# Mutations at the interface of an antibody Fv with a clostridial winged helix-turn-helix domain-containing protein

Target sequence: MAEIEERTLPLEKIECADLKILLPEKMIYRNGQEIPLNRHEFDTLVYLARHPGWVQSKEQIYEAVWTEEVADYENAVMWCISQLRKKLEPDPDRLQYIHTVKGVGYKFENRSEE

Starting Fv: VH: DVQLQESGPSLVKPSQTLSLTCSVTGDSITSSAWSWIRKFPGNRLEYMGYVYNSRAIFYNPSLKSRISITRDTSKNQYYLDLNSVTTEDTATYYCANYPLGYWGQGTLVTVSA VL: DIVLTQSPATLSVTPGNSVSLSCRASQSVRINLHWYQQKSHESPRLLIKYAKKRASGIPSRFRGRGRGTRFRLSINSVETEDFGMYFCQQSDESLLTFGGGTKLEIK

The site on this winged helix-turn-helix protein spanned helices and loops. Heavy A33 and Y52 lay against the helical target residue W79. Along the target's loops, light I31 met E34 and P36, light Y50 rested on P36, light N32 hydrogen-bonded to the L37 backbone, and light R67 formed a salt bridge with E34. Light R30 lay against the similarly charged target K26, while light D92 and E93 engaged target R39.

Numbering is sequential along each chain, and each mutant was built on and compared with the running best. All structures and effects on binding were computed, and none was tested experimentally.

## CDR-H3 and the light-chain loops

With heavy N53→Q and heavy Y98→K, predicted affinity sank far below that of the running best, the starting Fv. Heavy N53 had made no steady contact, and heavy Y98 had grazed target N38 and W79. The mutant could not be placed confidently. Lysine may have suited the tryptophan's surroundings less than an aromatic ring did, although the mutations were not separated.

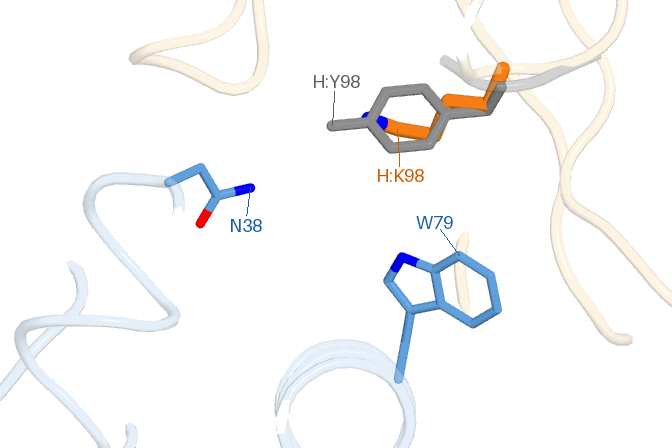
Heavy Y98→K overlaid on the earlier pose near target N38 and W79, with the old side chain gray, the new one orange and target residues blue. In every panel, a dashed line is a polar contact in that particular model; only those that persist from model to model count as bonds in the text.

For light D92→E with light S94→R, predicted binding became much worse. Light D92 had shared a backbone hydrogen bond with target R39, and light S94 had brushed target H40. No reliable pose emerged. A bulky cation near target R39 and H40 was one plausible cause.

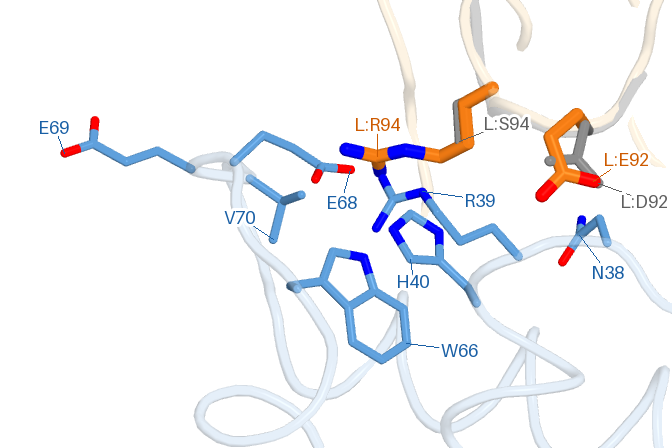
Light D92→E and S94→R overlaid on the earlier pose near target R39, H40 and E68.

The mutant combining light N32→S and light D92→N showed far poorer predicted binding. The original residues had hydrogen-bonded to the backbones of target L37 and R39, respectively, and their replacements had no dependable placement. Serine might have fallen short of target L37, while asparagine removed a negative charge beside target R39.

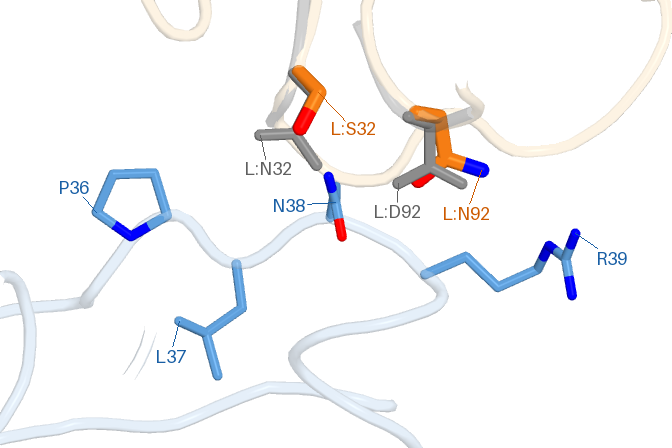
Light N32→S and D92→N overlaid on the earlier pose beside target P36 through R39.

When light N32→F and light D92→L were modeled, the complex was greatly destabilized, and its geometry became uncertain. Phenylalanine could not reproduce an amide's hydrogen bond to target L37, and leucine offered target R39 no opposite charge. Hydrophobic bulk appeared a poor match for this polar stretch.

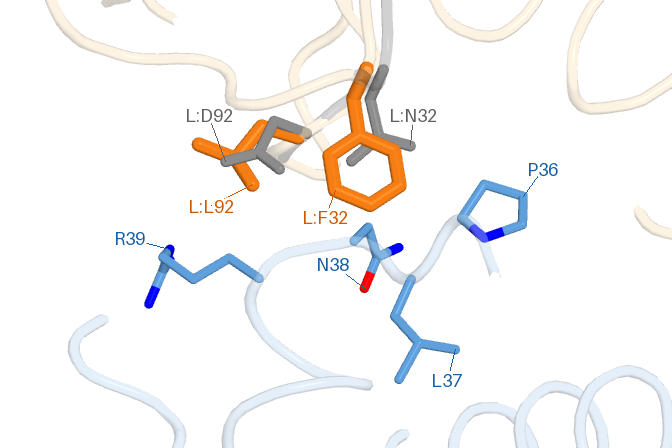
Light N32→F and D92→L overlaid on the earlier pose beside target P36 through R39.

Light R30→K was predicted to be strongly detrimental. The arginine had leaned on target K26 despite their like charges, whereas the lysine mutant found no convincing pose. Because the charge was conserved, the result suggested a need for arginine's reach or its flat, hydrogen-bonding guanidinium group.

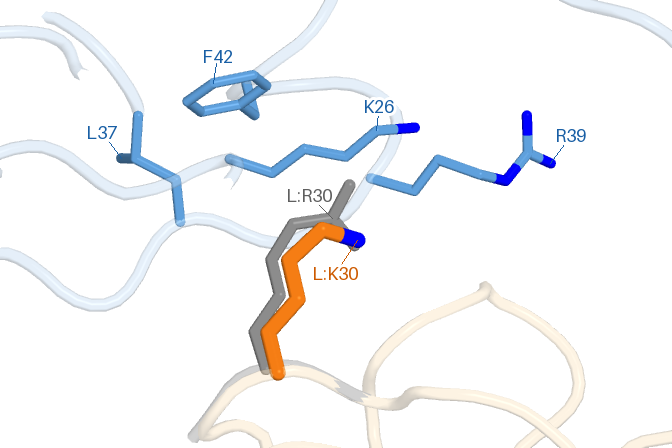
Light R30→K overlaid on the earlier pose near target K26, L37, R39 and F42.

## CDR-L3 and the heavy-chain loops

Computed affinity after heavy A56→I and light S94→R stood far below that of the running best. The small original residues had only skimmed target N75 and H40, respectively, and the mutant's placement was unresolved. Either larger side chain could have crowded the interface. Light S94→R had now appeared in two unfavorable pairs, but never alone.

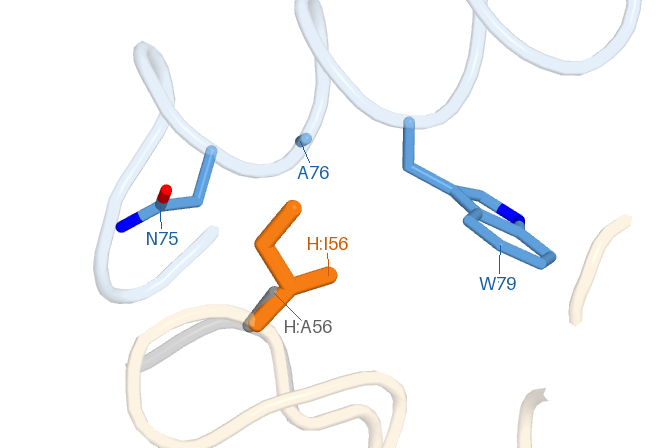
Heavy A56→I overlaid on the earlier pose near target N75, A76 and W79.

With heavy Y98→R and light S94→T, expected affinity fell well below that of the running best. No trustworthy pose showed what became of the faint contacts with target N38, W79 and H40. A cation had again replaced the heavy-chain aromatic ring, although threonine's added branch near target H40 could also have contributed.

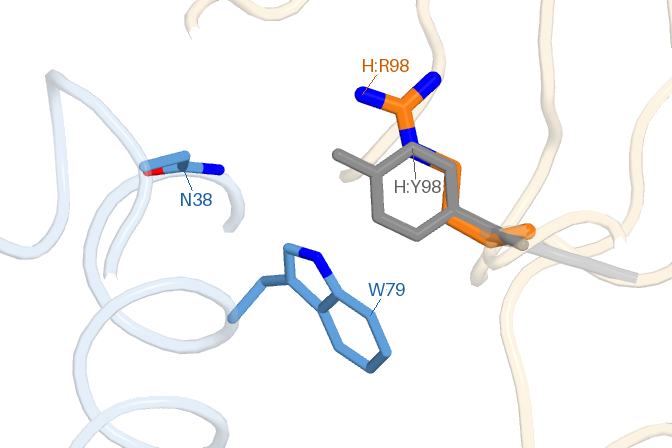
Heavy Y98→R overlaid on the earlier pose near target N38 and W79.

For heavy S32→N with light D92→E, predicted binding improved, and both mutations were carried forward. Heavy position 32 made no steady contact before or after. Light E92 kept the backbone hydrogen bond to target R39 and also packed against it, plausibly through its extra methylene. Light R30 lost its close charge opposition with target K26, gained hydrogen bonds to the target L37 and N38 backbones, and met target F42. Neither mutation was isolated, but glutamate was evidently tolerated, casting further suspicion on its earlier partner, light S94→R.

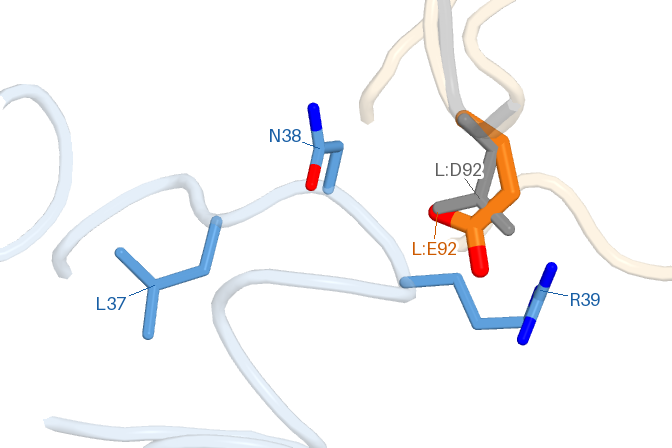
Light D92→E beside target L37, N38 and R39.

The light E92→Q mutant showed much poorer modeled binding than the new running best. Glutamate had bonded to and lain against target R39, whereas the similarly sized glutamine yielded no reliable pose. Since either residue could offer the same backbone bond, the loss pointed to the negative charge.

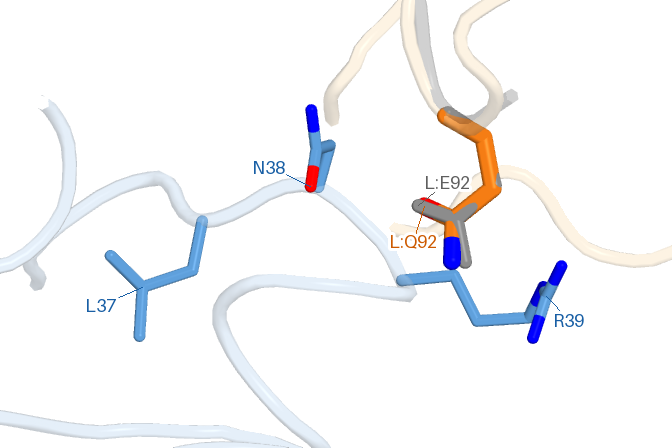
Light E92→Q overlaid on the earlier pose beside target L37, N38 and R39.

## CDR-H1, CDR-H2 and the target helix bearing W79

When heavy S31→A and heavy F58→L were modeled, the complex was greatly stabilized, and this mutant became the running best. Heavy position 31 gave up a marginal contact with target K86, while heavy L58 brushed target E69 and A71, where phenylalanine had made no steady contact. Nearby, heavy Y52 gained a backbone hydrogen bond to target N75 and packing with target M78, and heavy N53 also bonded to target N75. Heavy Y50 lost a hydrogen bond to target W79, and light R30 left target F42. The benefit seemed to come from CDR-H2 resettling against the helix and could not be assigned to either mutation.

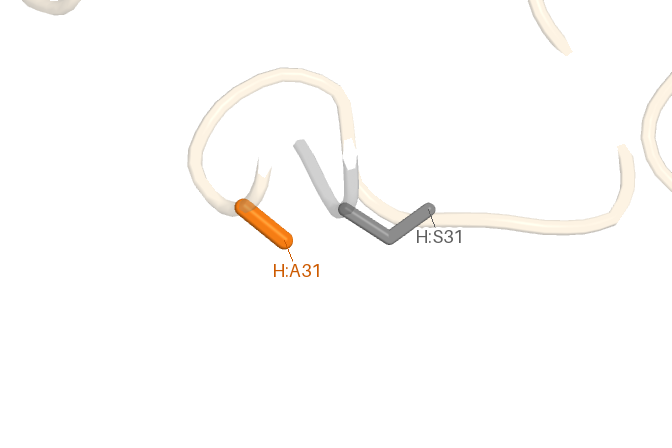
Heavy S31→A, with no target residue close enough to be drawn.

Heavy N32→Y was predicted to be roughly inconsequential and was not kept. Asparagine had grazed target W79, and tyrosine merely grazed both W79 and K86. The position apparently had room for a ring but little for it to pack against.

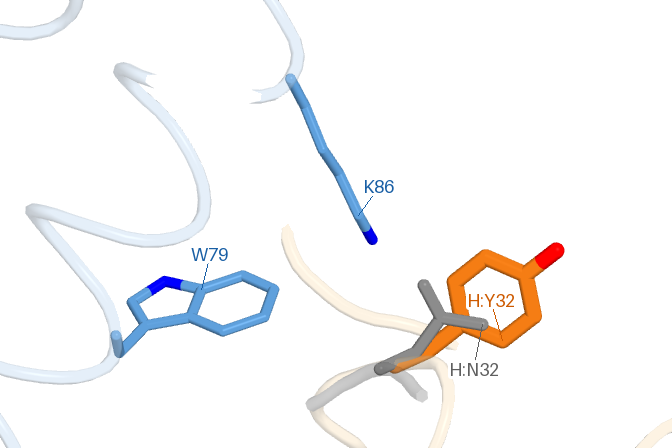
Heavy N32→Y near target W79 and K86.

Predicted affinity after heavy I57→T stood far below that of the running best. Isoleucine had packed against target N75, A76 and W79 while its backbone bonded to that of target A71. Threonine held none of these contacts steadily. Heavy Y50 also lost its packing with target W79, and heavy Y52 its contacts with target N75 and M78. The larger, nonpolar side chain therefore appeared to anchor the loop.

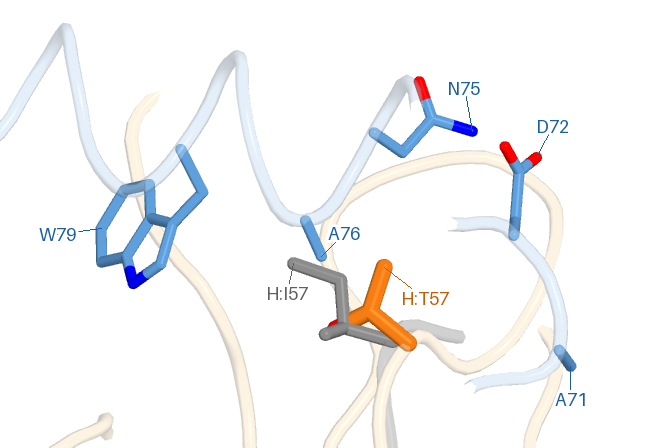
Heavy I57→T near target A71, N75, A76 and W79.

## The light-chain contacts and CDR-H2

With light E92→L, modeled affinity dropped far below that of the running best. The backbone bond to target R39 could no longer be assessed because the pose was uncertain. Like glutamine, leucine removed the carboxylate, reinforcing the inference that an acid suited this position.

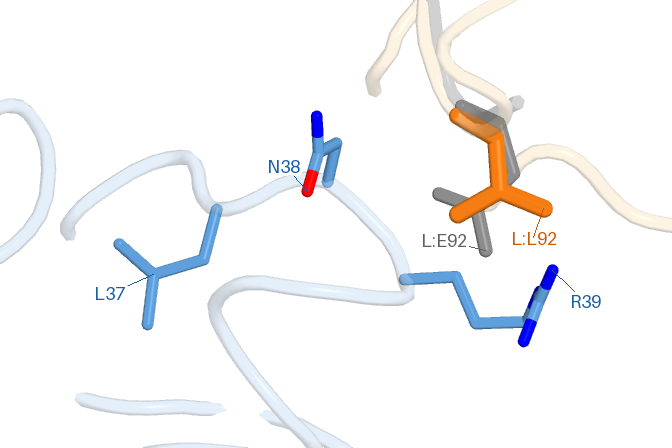
Light E92→L overlaid on the earlier pose beside target L37, N38 and R39.

For heavy I57→F with light S91→N, expected binding became far worse, and no dependable pose was found. A rigid ring may not have fitted where isoleucine met target N75, A76 and W79. Enlarging light S91, which had lightly touched target N38, was another possible cause.

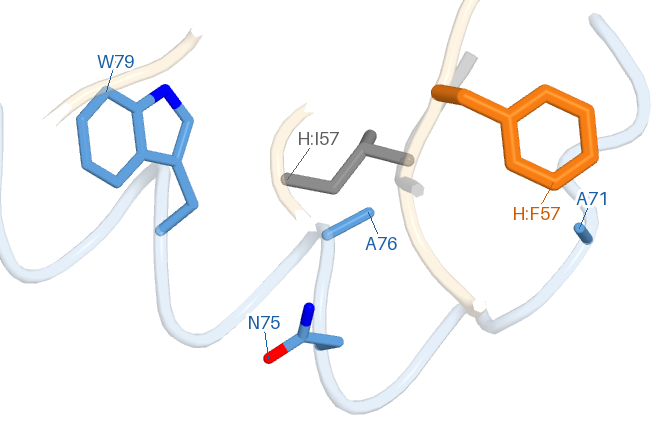
Heavy I57→F near target A71, N75, A76 and W79.

The mutant carrying heavy A56→R and light R30→Q showed far poorer predicted binding. Heavy A56 had skimmed target A71 and D72, and light R30 had hydrogen-bonded to the backbones of target K26, L37 and N38. The new contacts were unresolved. Shorter, neutral glutamine was unlikely to sustain that network, although the added heavy-chain bulk might also have mattered.

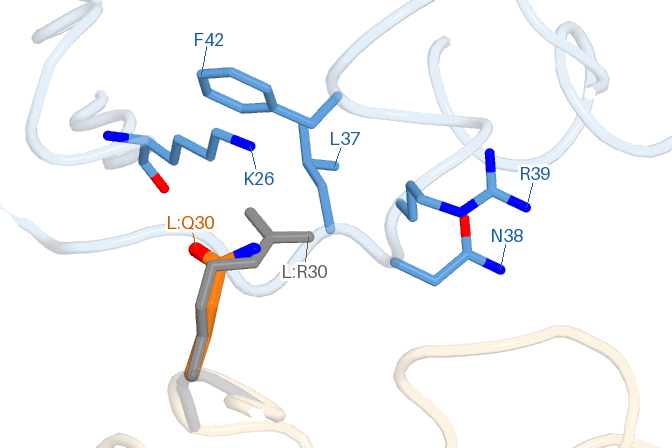
Light R30→Q overlaid on the earlier pose near target K26, L37 and N38.

When heavy A56→Y and light S91→Q were modeled, the complex was strongly destabilized. Tyrosine packed against target N75 and A76, light Q91 grazed target N38 as serine had, and light R30 regained target F42. However, heavy Y50 lost its packing with target W79, and heavy Y52 its contacts with target N75 and M78. The new ring may have gained its contacts by displacing the rest of CDR-H2.

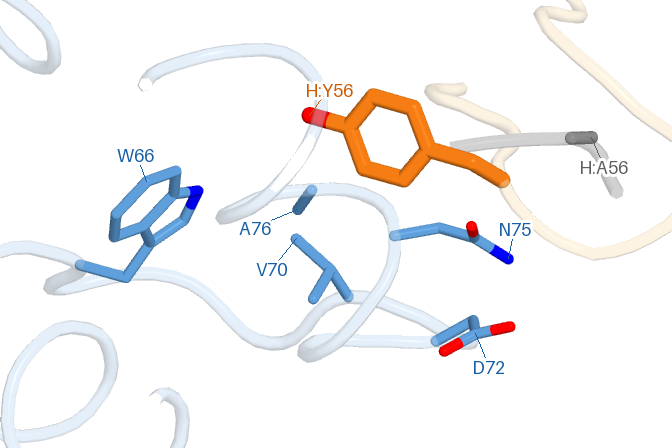
Heavy A56→Y near target D72, N75 and A76.

Heavy R55→K with light Y50→V was computed to be highly detrimental. Heavy R55 had packed and formed a salt bridge with target D72 and made a backbone hydrogen bond to target N75, while light Y50 had covered target P36. The mutant could not be positioned reliably. Lysine kept the charge but changed its geometry, and valine removed a ring well suited to proline, so either could have been responsible.

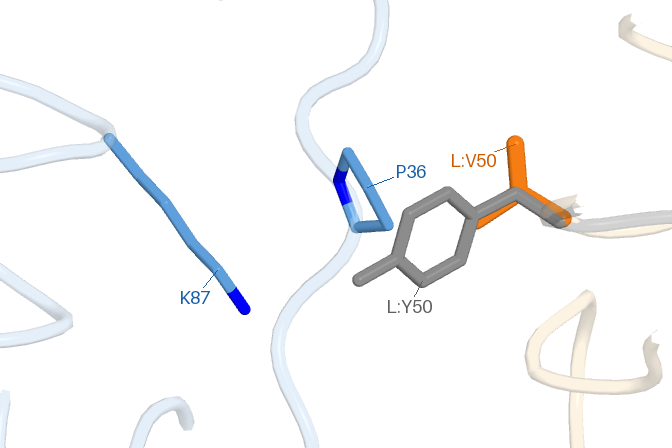
Light Y50→V overlaid on the earlier pose near target P36 and K87.

## CDR-H3

Predicted affinity after heavy P99→D stood above that of the running best, and the mutation was retained. Neither residue contacted the target steadily, and heavy Y52 lost its packing with target M78, so the contacts did not explain the gain. Altered loop flexibility or longer-range electrostatics remained conjectures.

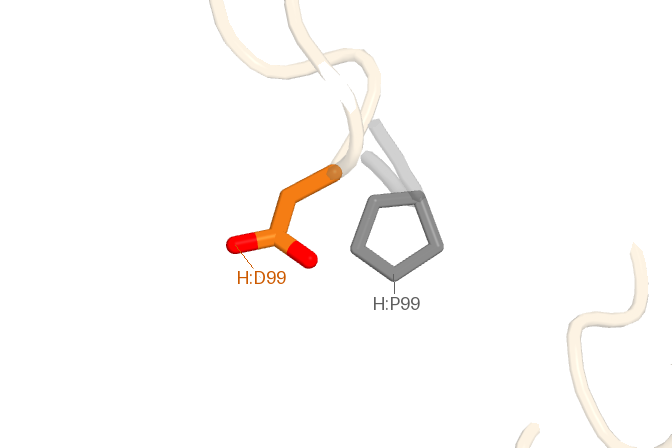
Heavy P99→D, with no target residue close enough to be drawn.

## The whole interface

The best design overall carried heavy S31→A, S32→N, F58→L and P99→D together with light D92→E. Its interface was modeled confidently, and its predicted binding was far better than that of the starting Fv.

Final Fv: VH: DVQLQESGPSLVKPSQTLSLTCSVTGDSITANAWSWIRKFPGNRLEYMGYVYNSRAILYNPSLKSRISITRDTSKNQYYLDLNSVTTEDTATYYCANYDLGYWGQGTLVTVSA VL: DIVLTQSPATLSVTPGNSVSLSCRASQSVRINLHWYQQKSHESPRLLIKYAKKRASGIPSRFRGRGRGTRFRLSINSVETEDFGMYFCQQSEESLLTFGGGTKLEIK

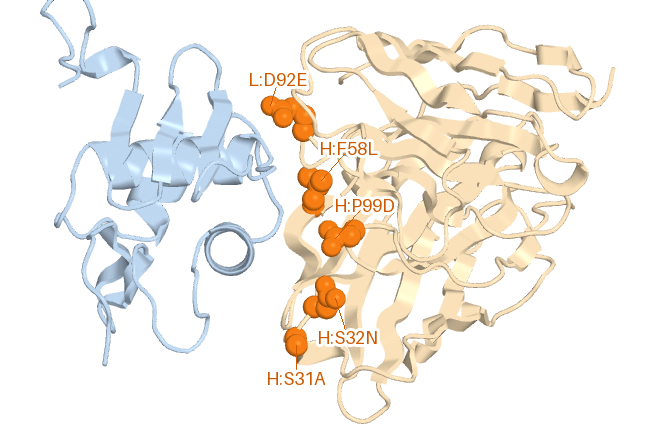
The final complex, with the target pale blue, the Fv pale orange and side chains that differ from the start shown as orange spheres.

On the heavy chain, the predictions favored a nonpolar and aromatic surface around target W79, supplied by heavy A33, Y50, Y52, I57 and Y98, with the clearest evidence for isoleucine at heavy 57. Hydrogen bonds bordered this surface, from heavy Y52, N53 and R55 to target N75 and from heavy I57 to target A71.

On the light chain, they favored arginine at light 30 to bond with the target backbone and an acid at light 92 beside target R39, which also formed a salt bridge with light E93. The favored design kept polar light N32 and S94 at target L37 and H40, light I31 and Y50 packed against target P36, and basic light R67 opposite target E34.

The predictions argued against neutralizing light 92, placing lysine at light 30 or placing threonine at heavy 57. Less directly, paired mutations argued against cations at heavy 98 and larger side chains at heavy 56, light 91 and light 94.